The starting design was an antibody Fv of 228 residues set against a bacterial DUF1330 domain-containing protein, covering a helical stretch of the target and the strands beside it. All structures and effects described here were predictions from a structural model, plausible but never checked by measurement.

Target sequence: MSAYLIVEFTVKDPETYRERYAPIAGQTAKQHAGEVIAGNREFLHGDGSLTSGALVRFTDRETALRWYNSPEFQQLIDVRGVAMDARFSLLDGLPMRADDVRQPV

Starting design: VH: EVQLVQSGGDLVQPGGSLRLSCAVSGFTFSMDYMTWVRQAPGRGLEWVSLIKTKGTTVYADSVKGRFTISRDNSKNTLYLQMNSLRVEDTAVYYCARGDILGFFSFGELYWGQGTLVTVSS VL: DIQMTQSPSALSASVGDRVTITCQASQDIDDDLNWYQQKPGKAPKLLIYDASRLHTGVPSRFSGGGSGTDFTFTISSLQPEDIATYYCHQDLSYPETFGQGTKVELK

Here is the predicted structure of the unmutated complex.
Amino acid sequence: MSAYLIVEFTVKDPETYRERYAPIAGQTAKQHAGEVIAGNREFLHGDGSLTSGALVRFTDRETALRWYNSPEFQQLIDVRGVAMDARFSLLDGLPMRADDVRQPV
Amino acid sequence: EVQLVQSGGDLVQPGGSLRLSCAVSGFTFSMDYMTWVRQAPGRGLEWVSLIKTKGTTVYADSVKGRFTISRDNSKNTLYLQMNSLRVEDTAVYYCARGDILGFFSFGELYWGQGTLVTVSS
Amino acid sequence: DIQMTQSPSALSASVGDRVTITCQASQDIDDDLNWYQQKPGKAPKLLIYDASRLHTGVPSRFSGGGSGTDFTFTISSLQPEDIATYYCHQDLSYPETFGQGTKVELK
Repeated sequence: MSAYLIVEFTVKDPETYRERYAPIAGQTAKQHAGEVIAGNREFLHGDGSLTSGALVRFTDRETALRWYNSPEFQQLIDVRGVAMDARFSLLDGLPMRADDVRQPV
Repeated sequence: EVQLVQSGGDLVQPGGSLRLSCAVSGFTFSMDYMTWVRQAPGRGLEWVSLIKTKGTTVYADSVKGRFTISRDNSKNTLYLQMNSLRVEDTAVYYCARGDILGFFSFGELYWGQGTLVTVSS
Repeated sequence: DIQMTQSPSALSASVGDRVTITCQASQDIDDDLNWYQQKPGKAPKLLIYDASRLHTGVPSRFSGGGSGTDFTFTISSLQPEDIATYYCHQDLSYPETFGQGTKVELK
């Protein structure tokens, strides 16, 4: 089942974000088959302290966690802290509905 | 919502000076890199200069020492000061904004409408 | 500096044809390659960034591919409104550079 990473963030230092964090972080996600499938988040209600958001799809939960815990992504912790405030959370995809899977032979 | 409105284009003689302006409507101008790109008549696009958010500047070799890029974040305005103009500087000049860099970035790329600079005696 | 070489410099095609444009970088630019469309008298319009990612609002008939030094841009089924000049662009390093352009015309 696909897994979905929710990334919420507010950029504090745009030059560090653009030049030192985002390119490397993006490359590590691509190396683990991460695909950004949504972004440009409009905040509708609640705690709005994190102003931006993206949704990243991975093949499965194990792959997403392997990426998140990878040395190449984890080494970015200090650069990320300078560049932005961020929250990462991971969701399991839901299975297809039974009638969408049931196909004629 | 972001608009880039350009002004300052003119006909000038070689050796003359001109200042181009690019007024940005929208929030977060101070968070964006800004760029000038030019296009000589009948020719392709040529990158001219870029200014980073904290004021670091970069120039194409063809304009270095003659052109100065600057920004006024309080007025949301980008400038290009062009000195010692040459016939080969004749072009439509575009200002541009975009934050489409990187896997986690979702920006819209915006271009100004262009302004013609003609350097001719 | 990184030189960007497009091929062909011009082409003619009929409505419905598949159109392919190539772009070669003089050194490895990973996937920091963008494709622009420009119509006469207008500013360039971004179609594709990061080699293959469609910009917001761009029709799905446009696509891009490649990495490193060799890149392709494809219009799967040419429409009359796609008549324009197309440019590849690298933004990995300064100075940023464009290909020389490819003019696409109706046959």

Numbering runs sequentially along each chain rather than by an antibody scheme. Binder residues are prefixed VH or VL, and unprefixed residues belong to the target.

CDR-H1 and CDR-H2 met the charged segment from D13 to E19, with salt bridges from VH K54 to D13 and from VH K52 to E19. VH D32 and VH D99 both paired with R18. The phenylalanines of CDR-H3 lay on a largely nonpolar surface around G26 and V36, and VL D31 paired with K30. This Fv was the first working design.

## Variant 1

With VH F104V and VL D30G, the Fv was predicted to perform worse against the target than the working design. The VH F104 ring had covered A25, G26 and V56, whereas valine reached only V36. The pose shifted, and CDR-H2 lost its hydrogen bonds to E15. Since VL position 30 made no stable contact in either form, the smaller CDR-H3 side chain was the likelier cause.

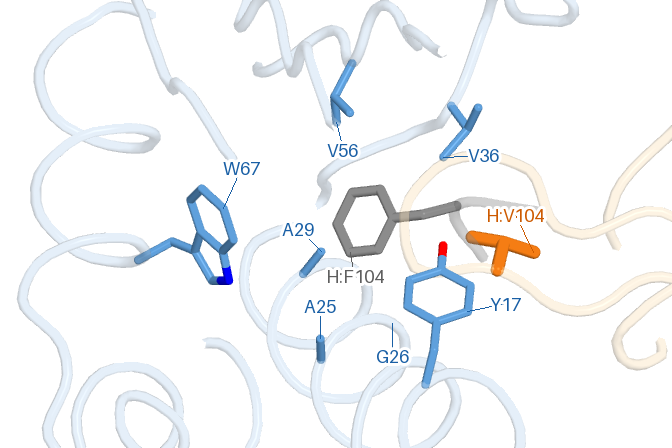
VH F104V near A25, G26, V36 and V56, with the old side chain gray, the new one orange and target residues blue. Only one of the repeated predictions is pictured each time, with dashes for its possible hydrogen bonds; only those that persist from model to model count as bonds in the text.

## Variant 2

If VH K54T and VL D30E were made, binding was expected to be far worse. VH K54 in CDR-H2 had paired with D13 and rested against E15, and the variant could not be placed reliably. Threonine cannot supply that salt bridge, a plausible cause given that VL D30 had no lasting contact to lose.

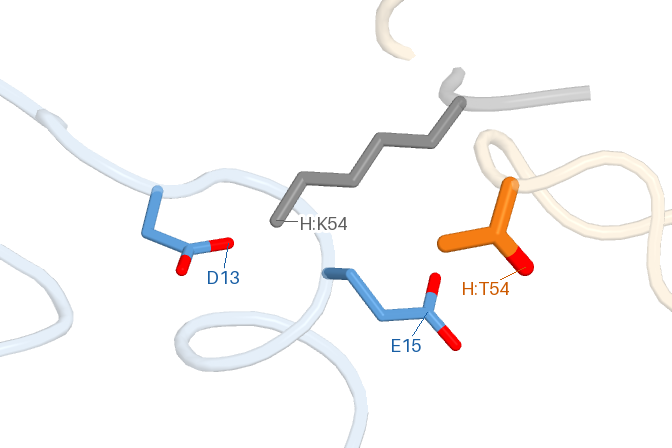
VH K54T beside target D13 and E15.

## Variant 3

In the model, VH D99T with VH F103K seemed to hurt binding. Threonine gave up the salt bridge to R18. Lysine only grazed the area around G26 and V36 where the ring had packed, and VH F106 lost V36. A charged side chain probably suited this patch poorly, although either substitution could explain the decline.

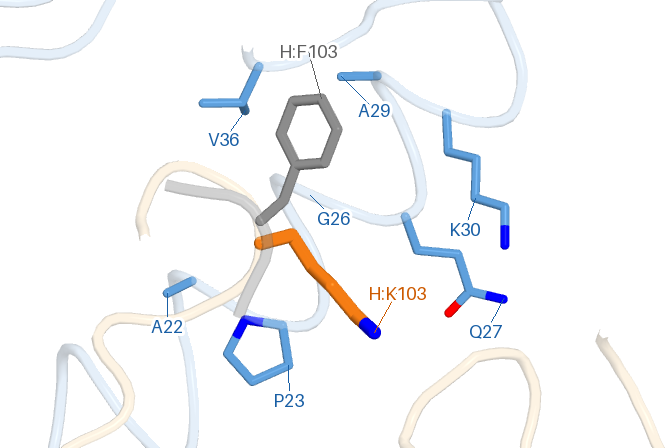
VH F103K near target A22, P23, G26 and V36.

## Variant 4

For the Fv carrying VH T53Q and VL D30S, predicted association was strongly disfavored relative to the working design. VH T53 had rested on P14 and hydrogen-bonded to E15, while VL D30 had been unengaged. No dependable pose emerged, so a poor fit of the longer glutamine in CDR-H2 remained an inference.

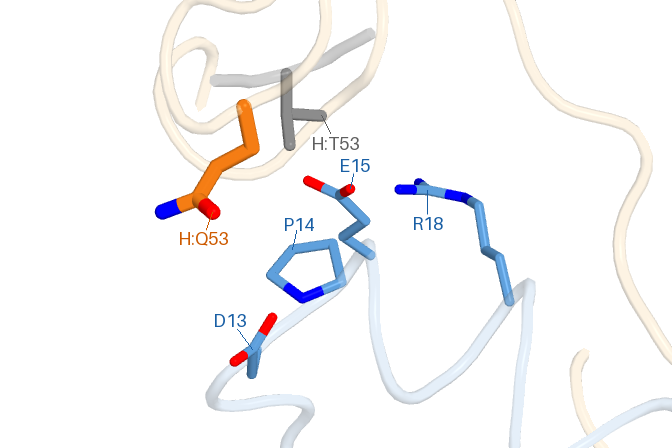
VH T53Q beside target P14 and E15.

## Variant 5

The variant with VH G98E and VH F103P was predicted to outperform the working design, and replaced it. Glutamate added packing and a salt bridge at R18, where glycine had offered neither. Proline gave up the ring's contacts with G26, A29 and K30, but sat on strand residues V36 and A54 and made a backbone hydrogen bond to Y17. The pose shifted, bringing VH I100 onto F9. The new charge pair, a stiffer CDR-H3 or both may have helped.

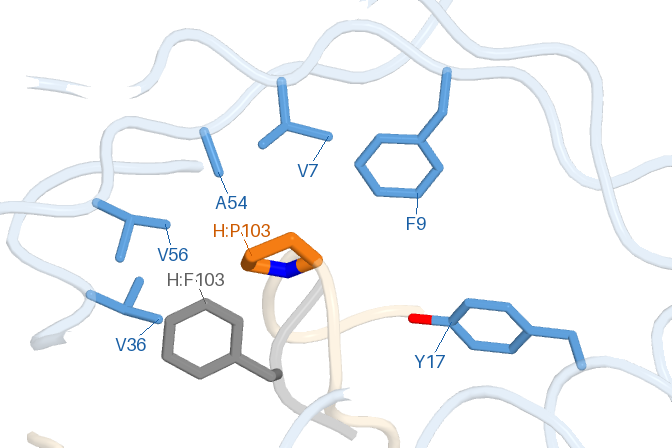
VH F103P near target Y17, V36 and A54, with the old binder laid onto the new pose.

## Variant 6

Making VH P103F and VL D91I was expected to weaken binding. The restored ring touched V7, F9, V36, A54 and V56, but the backbone hydrogen bond to Y17 disappeared, as did packing by VH M31 and VH E98 on R18. VL I91 in CDR-L3 merely brushed R18. Wider hydrophobic contact apparently did not offset these losses.

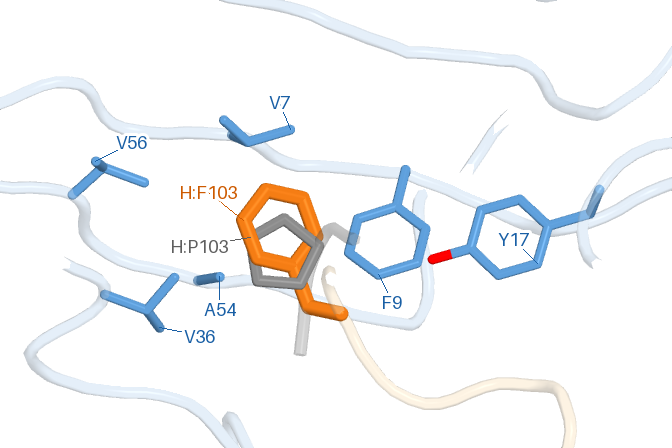
VH P103F among target F9, Y17, V36, A54 and V56.

## Variant 7

VH P103S with VL R53P appeared to harm modelled binding. Serine lost Y17 and A54 and scarcely reached V36, while proline in CDR-L2 removed the packing of VL R53 on V36. Both chains thus withdrew from the same strand residue, and their effects could not be separated.

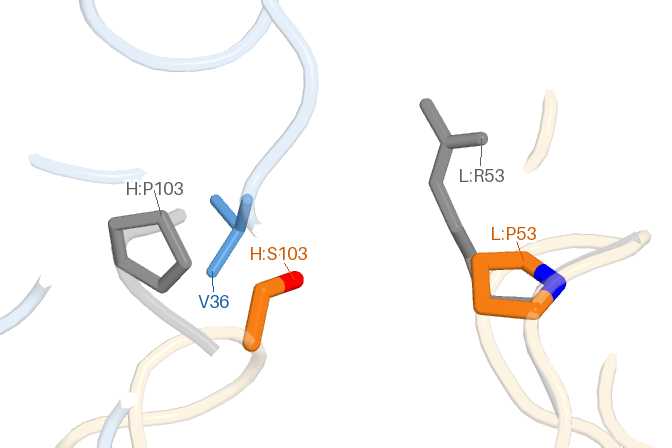
VH P103S and VL R53P around target V36, with the old binder laid onto the new pose.

## Variant 8

With VH D32S and VH I100M, computed association was favored, and both substitutions were carried forward. VH D32 by then only skimmed P14, so serine sacrificed little. Methionine kept F9 and Y17, though not V11, while VH F104 gained A22 and VH F106 gained Y17. Its flexible side chain may have let these rings settle against the helix, although VH M31 and VH G102 lost contacts.

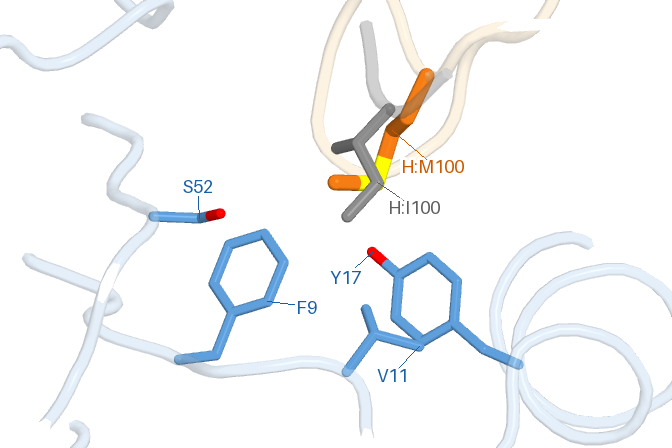
VH I100M beside target F9, V11 and Y17.

## Variant 9

The VH Y33P and VH E98Q variant fared worse in prediction than the working design. VH Y33 in CDR-H1 had spanned E15, R18 and E19 and hydrogen-bonded to E19, whereas proline touched only R18. Glutamine reduced the salt bridge with R18 to a hydrogen bond. Each change probably loosened the hold on the charged helix face.

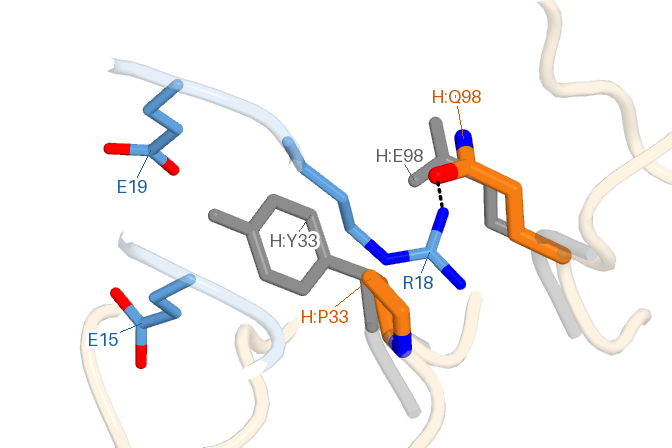
VH Y33P and VH E98Q facing target E15, R18 and E19.

## Variant 10

Given VH E108I and VL D91I, the Fv was expected to bind better, and it became the working design. Neither acid had contacted the target steadily, and of the isoleucines only VL I91 came near, grazing R18. The gains lay elsewhere: VL E96 formed a salt bridge with R18, VL Y94 hydrogen-bonded to E19, and VH K52 packed against E19. VH E98 lost its packing on R18 but kept the salt bridge. The benefit was probably indirect and could not be assigned to either substitution.

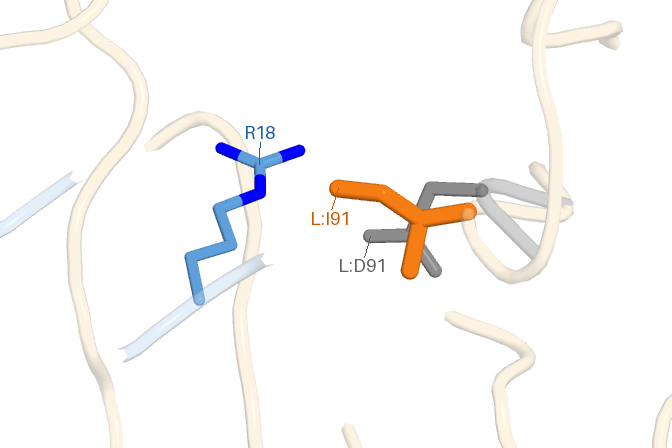
VL D91I near target R18.

## Variant 11

VH Y33Q with VH T53H looked detrimental to predicted binding. Glutamine hardly reached R18 and E19, losing the tyrosine's packing and hydrogen bond. Histidine touched D13, P14 and E15 but lacked the threonine's hydrogen bond to E15, and VH K54 also let go of E15. A new salt bridge from VH K52 to E15 apparently did not compensate.

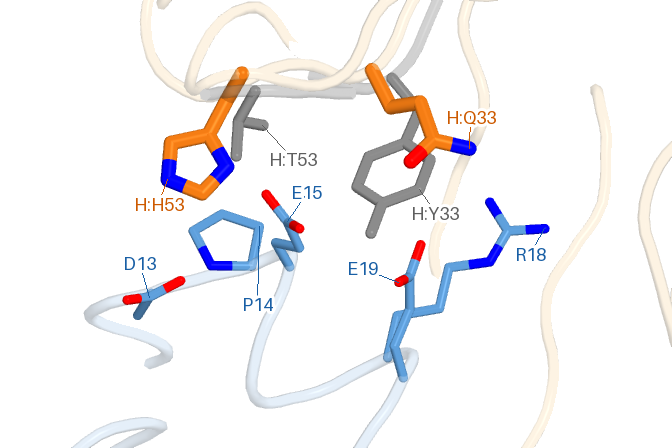
VH Y33Q and VH T53H near target P14, E15, R18 and E19.

## Variant 12

For VH F106L with VL E96R, modelled association was heavily disfavored. Leucine lost the ring's contacts with Y17, R18 and A22, and the charge reversal in CDR-L3 removed a salt bridge to R18. The pose moved, and VH E98 lost its own salt bridge to R18. Repulsion between the two arginines may have compounded the lost packing.

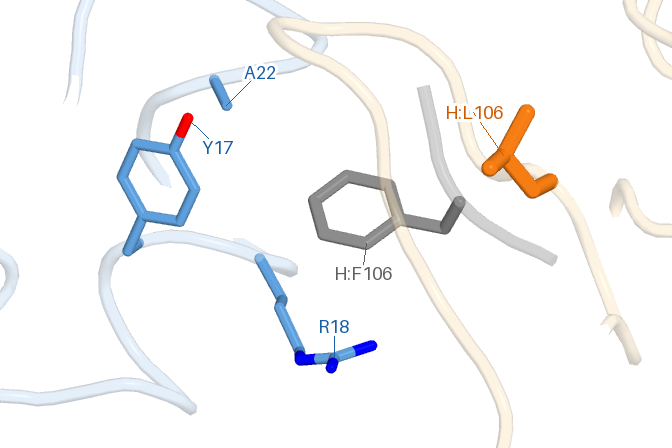
VH F106L beside target Y17, R18 and A22.

## Variant 13

The variant bearing VH F104V and VL D30L was computed to perform worse than the working design. Valine kept only A22 from a patch that had included A25, G26 and V36, again suggesting that a larger side chain was needed. VL D30 in CDR-L1 had by now formed a salt bridge with K30, which leucine abolished, so both changes carried a plausible cost.

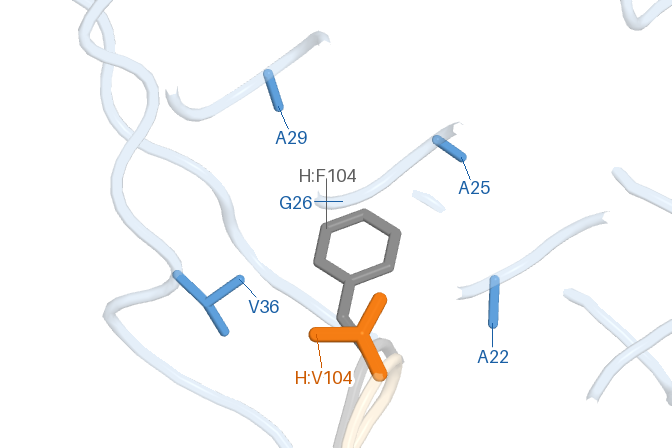
VH F104V near target A22, A25, G26 and V36.

## Variant 14

If VH E98I and VH F106I were introduced, weaker binding was expected. Both isoleucines lay against R18, but the first could not pair with its charge, and the second missed Y17 and A22, which the ring had covered. Aliphatic packing seemed a poor replacement for an acid and an aromatic ring.

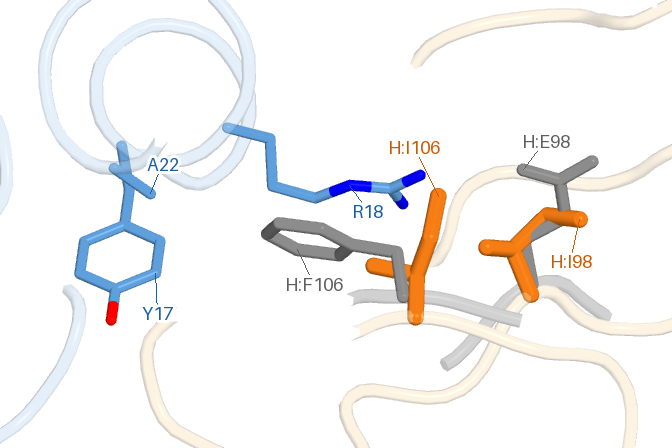
VH F106I and VH E98I beside target Y17, R18 and A22.

## Variant 15

VH F106I with VL Y94S seemed, in the model, to impair binding. Isoleucine again retained only R18, and serine in CDR-L3 lost the tyrosine's packing and hydrogen bond at E19, presumably for lack of reach. Packing between VH K52 and E19, and between VH M100 and F9, also lapsed.

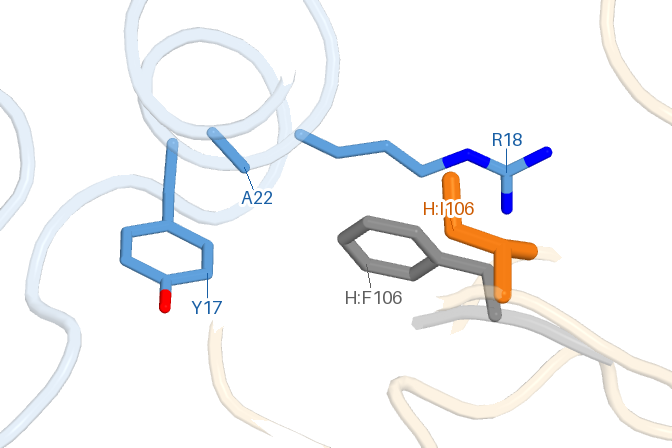
VH F106I facing target Y17, R18 and A22.

## Variant 16

With VH Y33H and VL D30P, predicted association was less favorable than for the working design. Histidine preserved the contact with E15 and the hydrogen bond to E19, but its smaller ring no longer lay across R18 and E19. Proline removed the salt bridge from VL D30 to K30. Either loss could have accounted for the result.

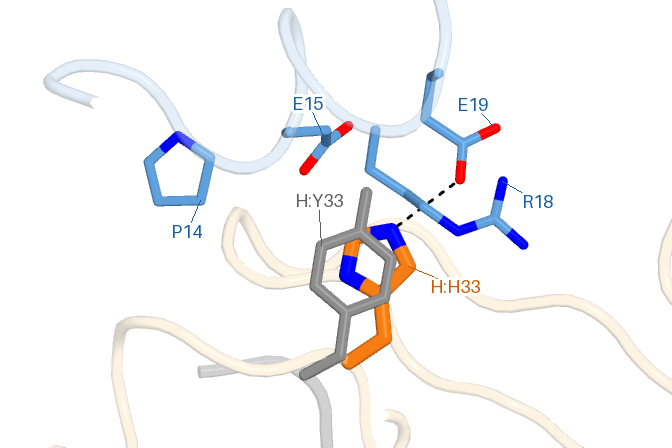
VH Y33H near target E15, R18 and E19.

## Variant 17

Against the target, the VH Y33S and VH K54A variant was predicted to do far worse than the working design. The substitutions removed the ring spanning E15, R18 and E19 and the charge paired with D13. No reliable placement was found, possibly because two supports on one segment had been lost together.

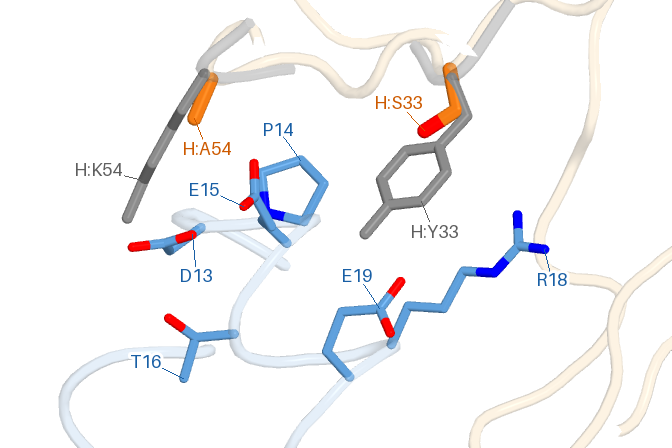
VH Y33S and VH K54A near target D13, E15, R18 and E19, with the variant laid onto the earlier design's pose.

## Variant 18

Introducing VH L50F and VL D31K was expected to reduce binding. Phenylalanine in CDR-H2 only brushed R18, as leucine had. Lysine in CDR-L1 broke a salt bridge with K30, and VL R53 lost its packing on V36. The charge reversal near K30 was the likelier cause, though it was not tested alone.

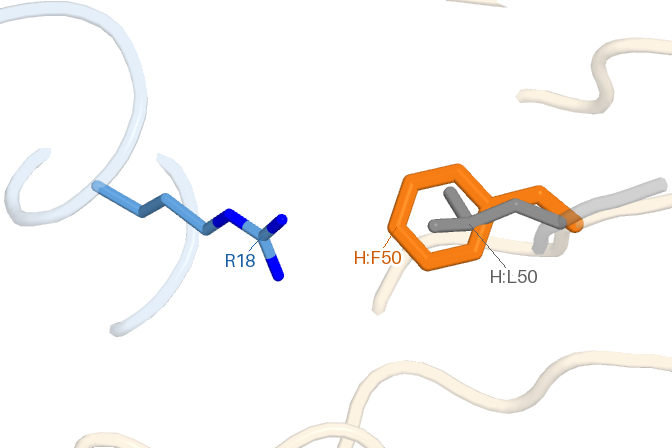
VH L50F near target R18.

## The final design and the target's preferences

The best design was variant 10, predicted to bind far better than the start. It carried VH D32S, VH G98E, VH I100M, VH F103P, VH E108I and VL D91I.

Final design: VH: EVQLVQSGGDLVQPGGSLRLSCAVSGFTFSMSYMTWVRQAPGRGLEWVSLIKTKGTTVYADSVKGRFTISRDNSKNTLYLQMNSLRVEDTAVYYCAREDMLGPFSFGILYWGQGTLVTVSS VL: DIQMTQSPSALSASVGDRVTITCQASQDIDDDLNWYQQKPGKAPKLLIYDASRLHTGVPSRFSGGGSGTDFTFTISSLQPEDIATYYCHQILSYPETFGQGTKVELK

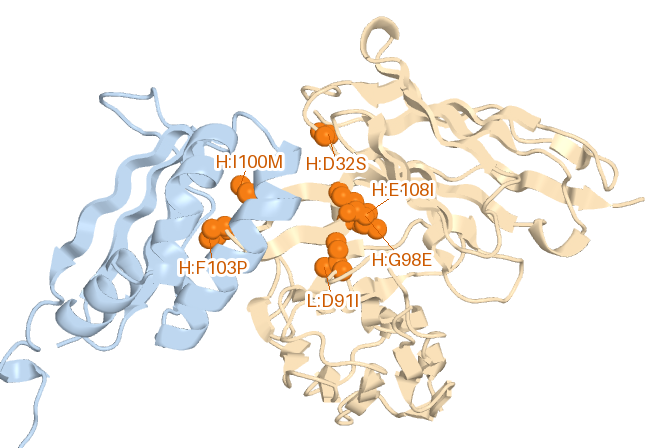
The final complex, with the target pale blue, the binder pale orange and side chains that differ from the start as orange spheres.

Because substitutions always came in pairs, preferences at single positions remained inferences. The predictions favored complementary charge along the target's helical face and the adjoining loop: acids at VH 98 and VL 96 for R18, acids at VL 30 and VL 31 for K30, and lysines at VH 52 and VH 54 for E19 and D13. They also favored tyrosines at VH 33 and VL 94, which combined packing with hydrogen bonds to E19, and a compact threonine at VH 53 for P14 and E15.

In CDR-H3, the predictions favored a flexible hydrophobic residue at VH 100 against F9, V11 and Y17, proline at VH 103 against V36 and A54, and aromatic rings at VH 104 and VH 106 over the helical surface from Y17 to G26. VL R53 supported this patch by packing against V36 and hydrogen-bonding to its backbone. The predictions disfavored shrinking the interface aromatics, removing the lysine at VH 54, enlarging VH 53, and neutralizing or reversing the acids that paired with R18 and K30 in the final pose.